# Mutating a minibinder against RimL acetyltransferase

The target was a RimL acetyltransferase, or possibly one domain of it.

Target sequence: MLMVGKGVVEWVASKTSEFNGFGTDIGIGWAKNGQLVAGVAYANWNGVNVECHIASDGSRSWLTRRYLWTILDYPFNQLKCQRITACVVESNRDSARFVKHLGFILEARLKDAHPTGDILIFCLKRQNCRFLQMRIHHEKLAA

Starting sequence of the 72-residue minibinder: MSEEEDEEEEKIIEKMNKIKKKALKEFKKRGLNVEEAKKLFKKRVLEEGITDEFYLDQAIEDLADEYKELIQ

This is the structural model for those sequences.
Amino acid sequence: MLMVGKGVVEWVASKTSEFNGFGTDIGIGWAKNGQLVAGVAYANWNGVNVECHIASDGSRSWLTRRYLWTILDYPFNQLKCQRITACVVESNRDSARFVKHLGFILEARLKDAHPTGDILIFCLKRQNCRFLQMRIHHEKLAA
Amino acid sequence: MSEEEDEEEEKIIEKMNKIKKKALKEFKKRGLNVEEAKKLFKKRVLEEGITDEFYLDQAIEDLADEYKELIQ
Repeated sequence: MLMVGKGVVEWVASKTSEFNGFGTDIGIGWAKNGQLVAGVAYANWNGVNVECHIASDGSRSWLTRRYLWTILDYPFNQLKCQRITACVVESNRDSARFVKHLGFILEARLKDAHPTGDILIFCLKRQNCRFLQMRIHHEKLAA
Repeated sequence: MSEEEDEEEEKIIEKMNKIKKKALKEFKKRGLNVEEAKKLFKKRVLEEGITDEFYLDQAIEDLADEYKELIQ
């Protein structure tokens, strides 16, 4: 179930140990049984790029069509971004695998920028986002 | 409607994740290459009645990415 707002941002901050937050109240999360299982916080939009801070509870129950479309539709179609940026700590292999699965490409590595290793800077450009062609339930609506 | 659709999507994902976890262990033990693993995994997911191409394609790519790292 989709959740939006500051509560999602706070949840992402707690999961990533960013206790000062991200300077935004804009978050899109997925909840199961009233509990967040994934969330994205959007920060520092400048008209062409937005930063995405991503957390999950380690389950893959949030890989739904509706959630994946929503978290990519918002920055690309509503904020009109040409690209989005994801920062992932190297030691967080599940997050790195996930952003690569979404089509993010490693753009930069910040050496020794985290207590547990490097910080990886991933980029996803609009033209490379395969999820923007999806329509929620478009096959069912045609029936 | 949206709550029922969310639950159905979650059930599909959970089912595929269970199949994947079991398959990865078996495929490594059997020494399958990535293409063999993808084909056998696809067969197993189809046998469970999951035919939605969005979920099928996503699950196959997810398995392939994990399996490549597992066998390196």

Every structure and every change in binding described here was computed, not measured.

## Candidate 1: D6N and E9T

Together, D6N and E9T in the binder's first helix were predicted to weaken binding. D6 had rested against target W30 and formed a salt bridge with target R66, while E9 had hydrogen-bonded to the target backbone at R65 and R66. The mutant could not be placed reliably, but removing negative charge beside these arginines was a plausible cause. The starting sequence remained the working design.

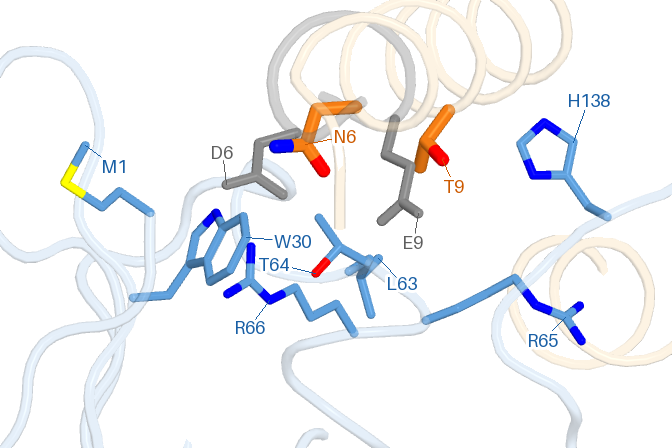
D6N and E9T near target W30, T64, R65 and R66, with old side chains gray, new ones orange and target residues blue. The close-ups each come from a single predicted structure, whose polar contacts are dashed; the text follows the consensus of the predictions, so the two can differ.

## Candidate 2: E9D and F54R

Pairing E9D with F54R left predicted binding about the same, and neither was kept. The shorter D9 retained a backbone hydrogen bond to target R65 and added a salt bridge with it. In the third helix, R54 gave up the phenylalanine's contacts with target T64, L68, F131 and M134 and put a positive charge near R65. Binder D52, Y55 and Q58 lost polar contacts, while binder M1 settled against target R65 and R66, so gains may have offset losses.

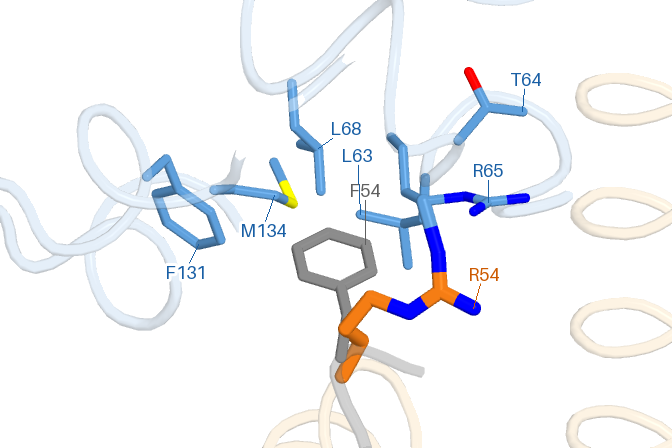
F54R near target R65, L68, F131 and M134.

## Candidate 3: E53K and Q58W

E53K and Q58W, both in the third helix, were predicted to strengthen binding. Position 53 had no lasting target contact before or after. Q58 had hydrogen-bonded to the backbone of target L63 and leaned on H101, whereas the tryptophan lay against target L63, F98, H101 and L102. Binder D62 and D65 also gained contact with target H101. Covering this largely nonpolar patch with a broad ring was the likelier explanation, although Q58W was not tested alone. Both mutations entered the working design.

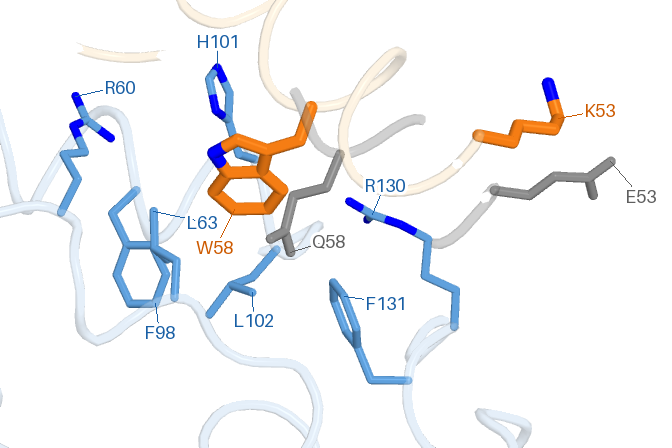
Q58W and E53K with target L63, F98, H101 and L102.

## Candidate 4: E10D, W58I and E61D

The combination of E10D, W58I and E61D was expected to hurt and was dropped. E10 had hydrogen-bonded to target W30, W58 had covered the nonpolar patch, and E61 had only grazed target H101. Each replacement had a shorter reach, but without a dependable model of the complex the loss could not be traced to any one of them.

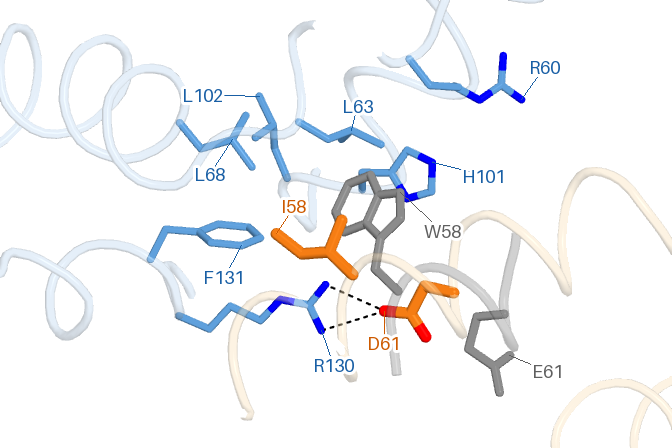
W58I and E61D near target L63, H101 and L102.

## Candidate 5: E10V, N17E and W58L

Little change in binding was predicted for E10V, N17E and W58L. V10 still touched target S61 but lost W30, E17 lay against target R60 as the asparagine had, and L58 made no persistent contact. The contacts did not explain why these losses cost so little, though a new negative charge near R60 may have compensated. The working design stayed as it was.

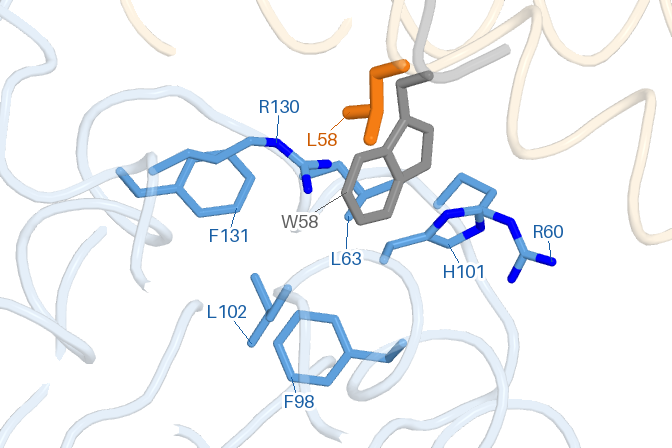
W58L beside target L63, F98, H101 and L102.

## Candidate 6: E9L

On its own, E9L was predicted to weaken binding greatly, so E9 stayed. The glutamate had fitted against target T64 and R65 and hydrogen-bonded to the R65 backbone. Leucine has neither a charge nor a side chain capable of that bond, which probably explained the loss, although the mutant's position on the target was uncertain.

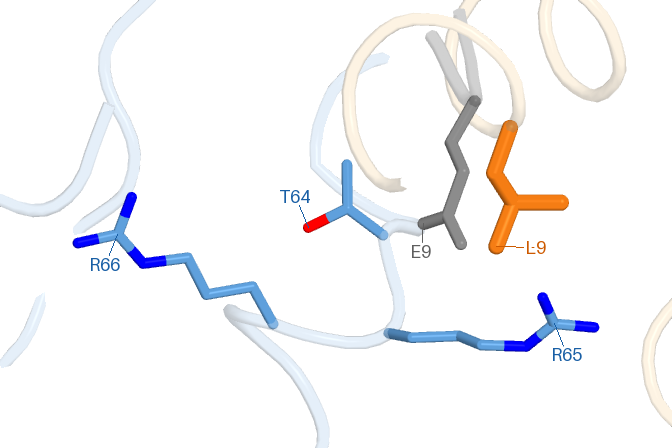
E9L beside target T64, R65 and R66.

## Candidate 7: E61I, D62M and D65G

A large loss of predicted binding followed E61I, D62M and D65G, and they were discarded. D62 had formed a salt bridge with target R60, D65 had hydrogen-bonded to target H101, and E61 had brushed the same histidine. No trustworthy bound arrangement emerged. Stripping acids from the third helix may have reduced its attraction to the target, and glycine may also have destabilized the helix.

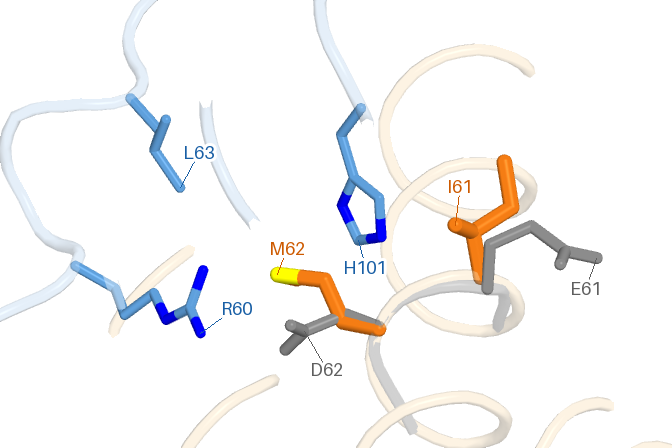
D62M and E61I near target R60, L63 and H101, with the variant laid onto the earlier design's pose.

## Candidate 8: F54W

F54W was expected neither to help nor to hurt. Tryptophan preserved the phenylalanine's contacts with target R65, L68 and F131 and reached M134, while binder E69 gained packing against target R97. The smaller ring apparently already supplied most of what this site rewarded, and F54 was retained.

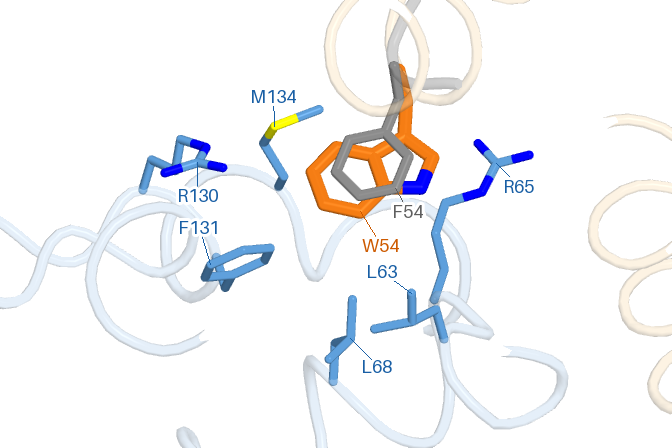
F54W among target R65, L68, F131 and M134.

## Candidate 9: D6Q and E9S

D6Q with E9S was expected to hurt badly and was not adopted. Glutamine could not reproduce the salt bridge from D6 to target R66, and serine was probably too short to reach the target R65 backbone as E9 had. The new contacts could not be established, but as in candidate 1, neutral polar groups seemed a poor substitute for this pair of acids.

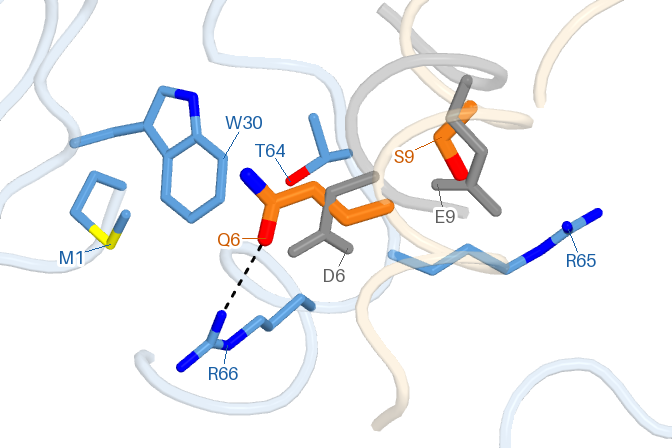
D6Q and E9S near target W30, T64, R65 and R66.

## Candidate 10: E9Y and E10M

Introducing E9Y and E10M was predicted to weaken binding sharply, leaving the working design unchanged. The glutamates had hydrogen-bonded to the target's R65 backbone and to its W30, respectively. Their replacements gave no convincing docked structure. Given the result for E9L, losing the acid at position 9 could have been enough, and the contribution of E10M remained unknown.

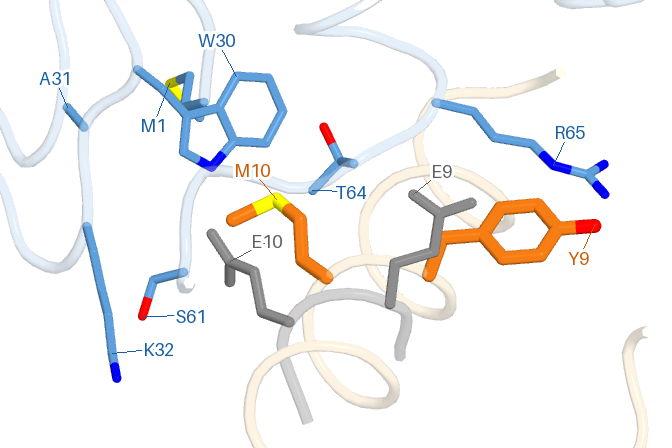
E9Y and E10M near target W30, S61, T64 and R65.

## Candidate 11: E3D and E10D

E3D and E10D were predicted to weaken binding and were set aside. Binder E3 had only skimmed target M1, whereas E10 had engaged target W30 and S61. Both mutations preserved charge, which pointed to side-chain geometry or aspartate's lower helix propensity. The modelled complex was too uncertain to distinguish these possibilities.

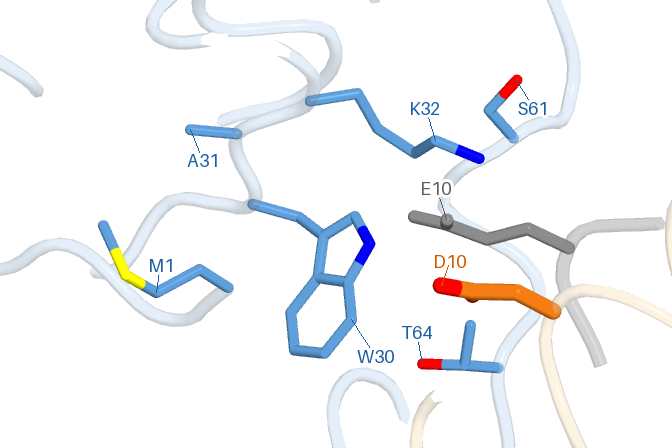
E10D near target W30, K32 and S61.

## Candidate 12: E14D

With E14D, predicted binding was essentially unchanged. Both acids formed a salt bridge from the first helix to target K32, whose flexible side chain could presumably accommodate either length. The working design kept E14.

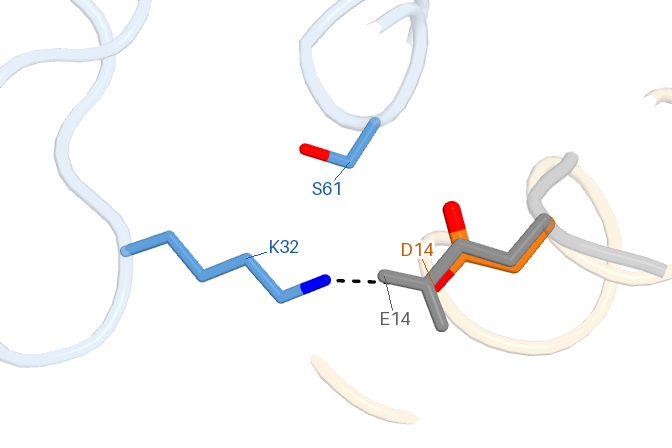
E14D beside target K32 and S61.

## Candidate 13: N17D

The single mutation N17D was expected to help, and it joined the working design. Both residues lay against target R60, but aspartate brought a negative charge in nearly the same shape. Electrostatic attraction was a reasonable inference, although no salt bridge appeared. Elsewhere, binder W58, E61 and E69 gained packing against target L68, H101 and R97, respectively, while binder D62 and D65 lost their contacts with H101.

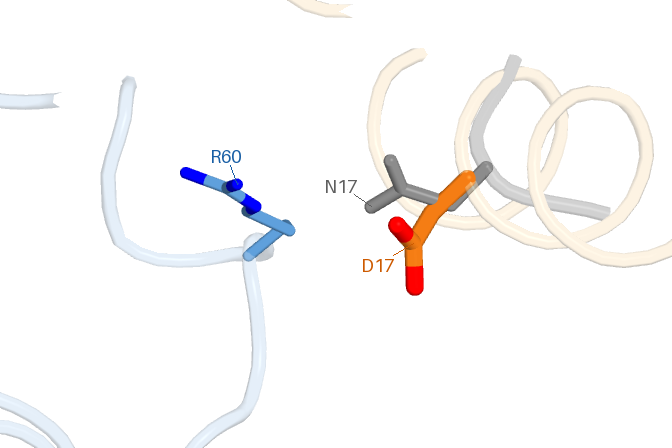
N17D beside target R60.

## Candidate 14: M1Y, Y55N and E66I

Stronger binding was predicted for M1Y, Y55N and E66I, and all were carried forward. At the binder's N terminus, methionine had made no stable contact, but tyrosine lay against target R65 and R66. Position 55 stayed at the fringe of the interface. I66 met target R97 as the glutamate had, while binder E69 lost its packing there. The new terminal contact may have contributed, but its effect could not be separated from the others.

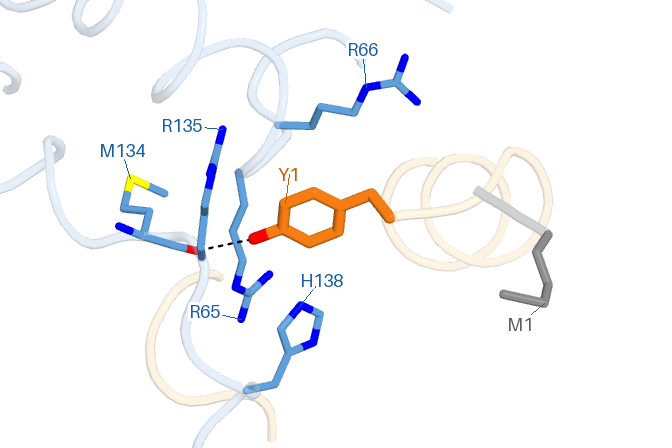
M1Y near target R65, R66 and H138, with the old binder laid onto the new pose.

## Candidate 15: Y1M and E61K

Y1M and E61K were predicted to strengthen binding and became part of the working design. The restored methionine now held the contacts with target R65 and R66 and extended to H138, so a ring was evidently unnecessary there. K61 rested on target H101 just as E61 had. A better fit of the flexible terminus was one possible reason, but the charge reversal could also have mattered.

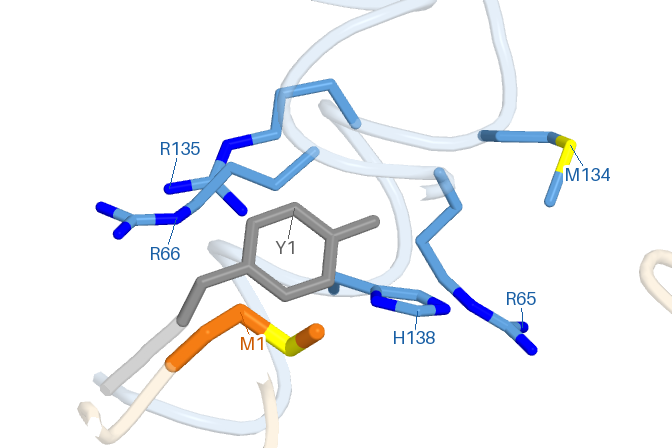
Y1M near target R65, R66 and H138.

## Candidate 16: E3K, E14D and F54Y

Taken together, E3K, E14D and F54Y were expected to hurt, and none was kept. K3, like E3, hardly reached target M1. D14 maintained the salt bridge to target K32 but lost S61, and Y54 lost target L68. Since E14D alone had been neutral earlier, suspicion fell on the tyrosine hydroxyl in a nonpolar site or on the added positive charge near a basic surface.

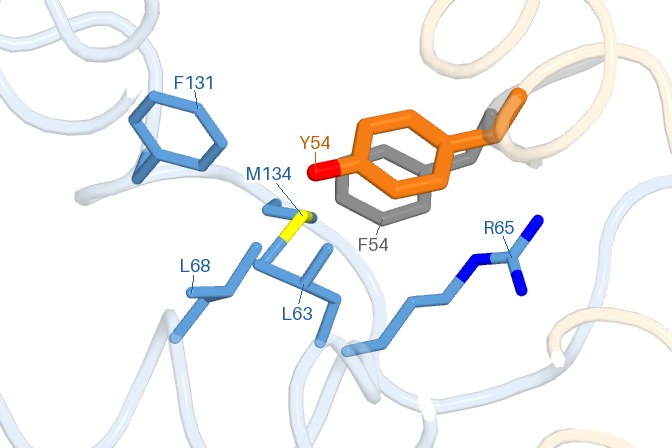
F54Y among target R65, L68, F131 and M134.

## Candidate 17: I66A

I66A was predicted to weaken binding, so the isoleucine stayed. From the third helix, I66 had pressed against target R97, whereas alanine made no sustained contact. A methyl group was probably too small to reach the arginine, which both glutamate and isoleucine had done.

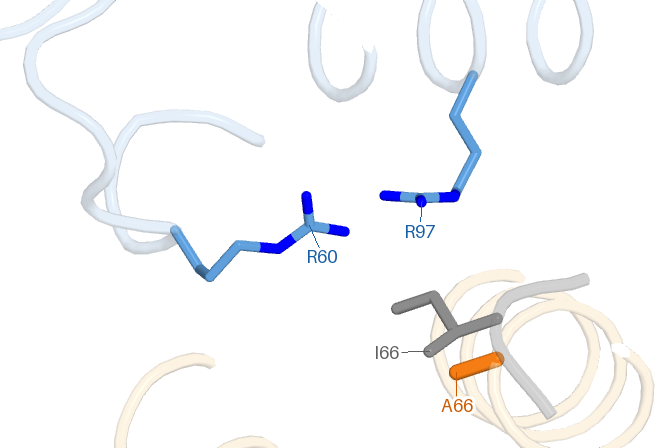
I66A with target R60 and R97.

## The final design

Candidate 15 was the best design overall and was predicted to bind far more strongly than the start, with a confidently modelled interface. It carried N17D, E53K, Y55N, Q58W, E61K and E66I, with position 1 back at methionine.

Final sequence: MSEEEDEEEEKIIEKMDKIKKKALKEFKKRGLNVEEAKKLFKKRVLEEGITDKFNLDWAIKDLADIYKELIQ

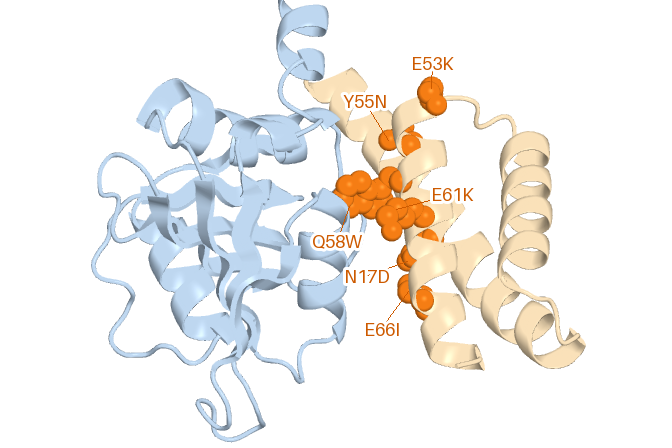
The whole final complex, with the target pale blue, the binder pale orange and side chains that differ from the start as orange spheres.

## What the predictions favored

The predictions favored acidic binder residues facing the target's basic side chains. In the final model, binder D6 paired with target R66, E9 and D52 with R65, E14 with K32, D62 with R60, and E69 with R93 and R97. Aspartate was also preferred to asparagine at binder position 17, beside target R60. The clearest requirement was an acid at position 9, since every candidate lacking one fared worse.

Alongside these charges, the favored design used substantial nonpolar side chains. Phenylalanine or tryptophan suited binder position 54, against target L68, F131 and M134. Binder W58 covered the patch around target L63, F98 and L102, although leucine was tolerated in one combination. Isoleucine outperformed alanine at position 66. Binder I13, never varied, lay against target R60, S61, L63 and T64, and the binder's M1 added packing on target R65, R66 and H138.

The predictions argued most directly against removing the acid at binder position 9 or shrinking position 66 to alanine. With less certainty, because the mutations came in groups, they also disfavored neutralizing D6, placing aspartate at position 10 or tyrosine at 54, and replacing the acids at 61, 62 and 65 all at once.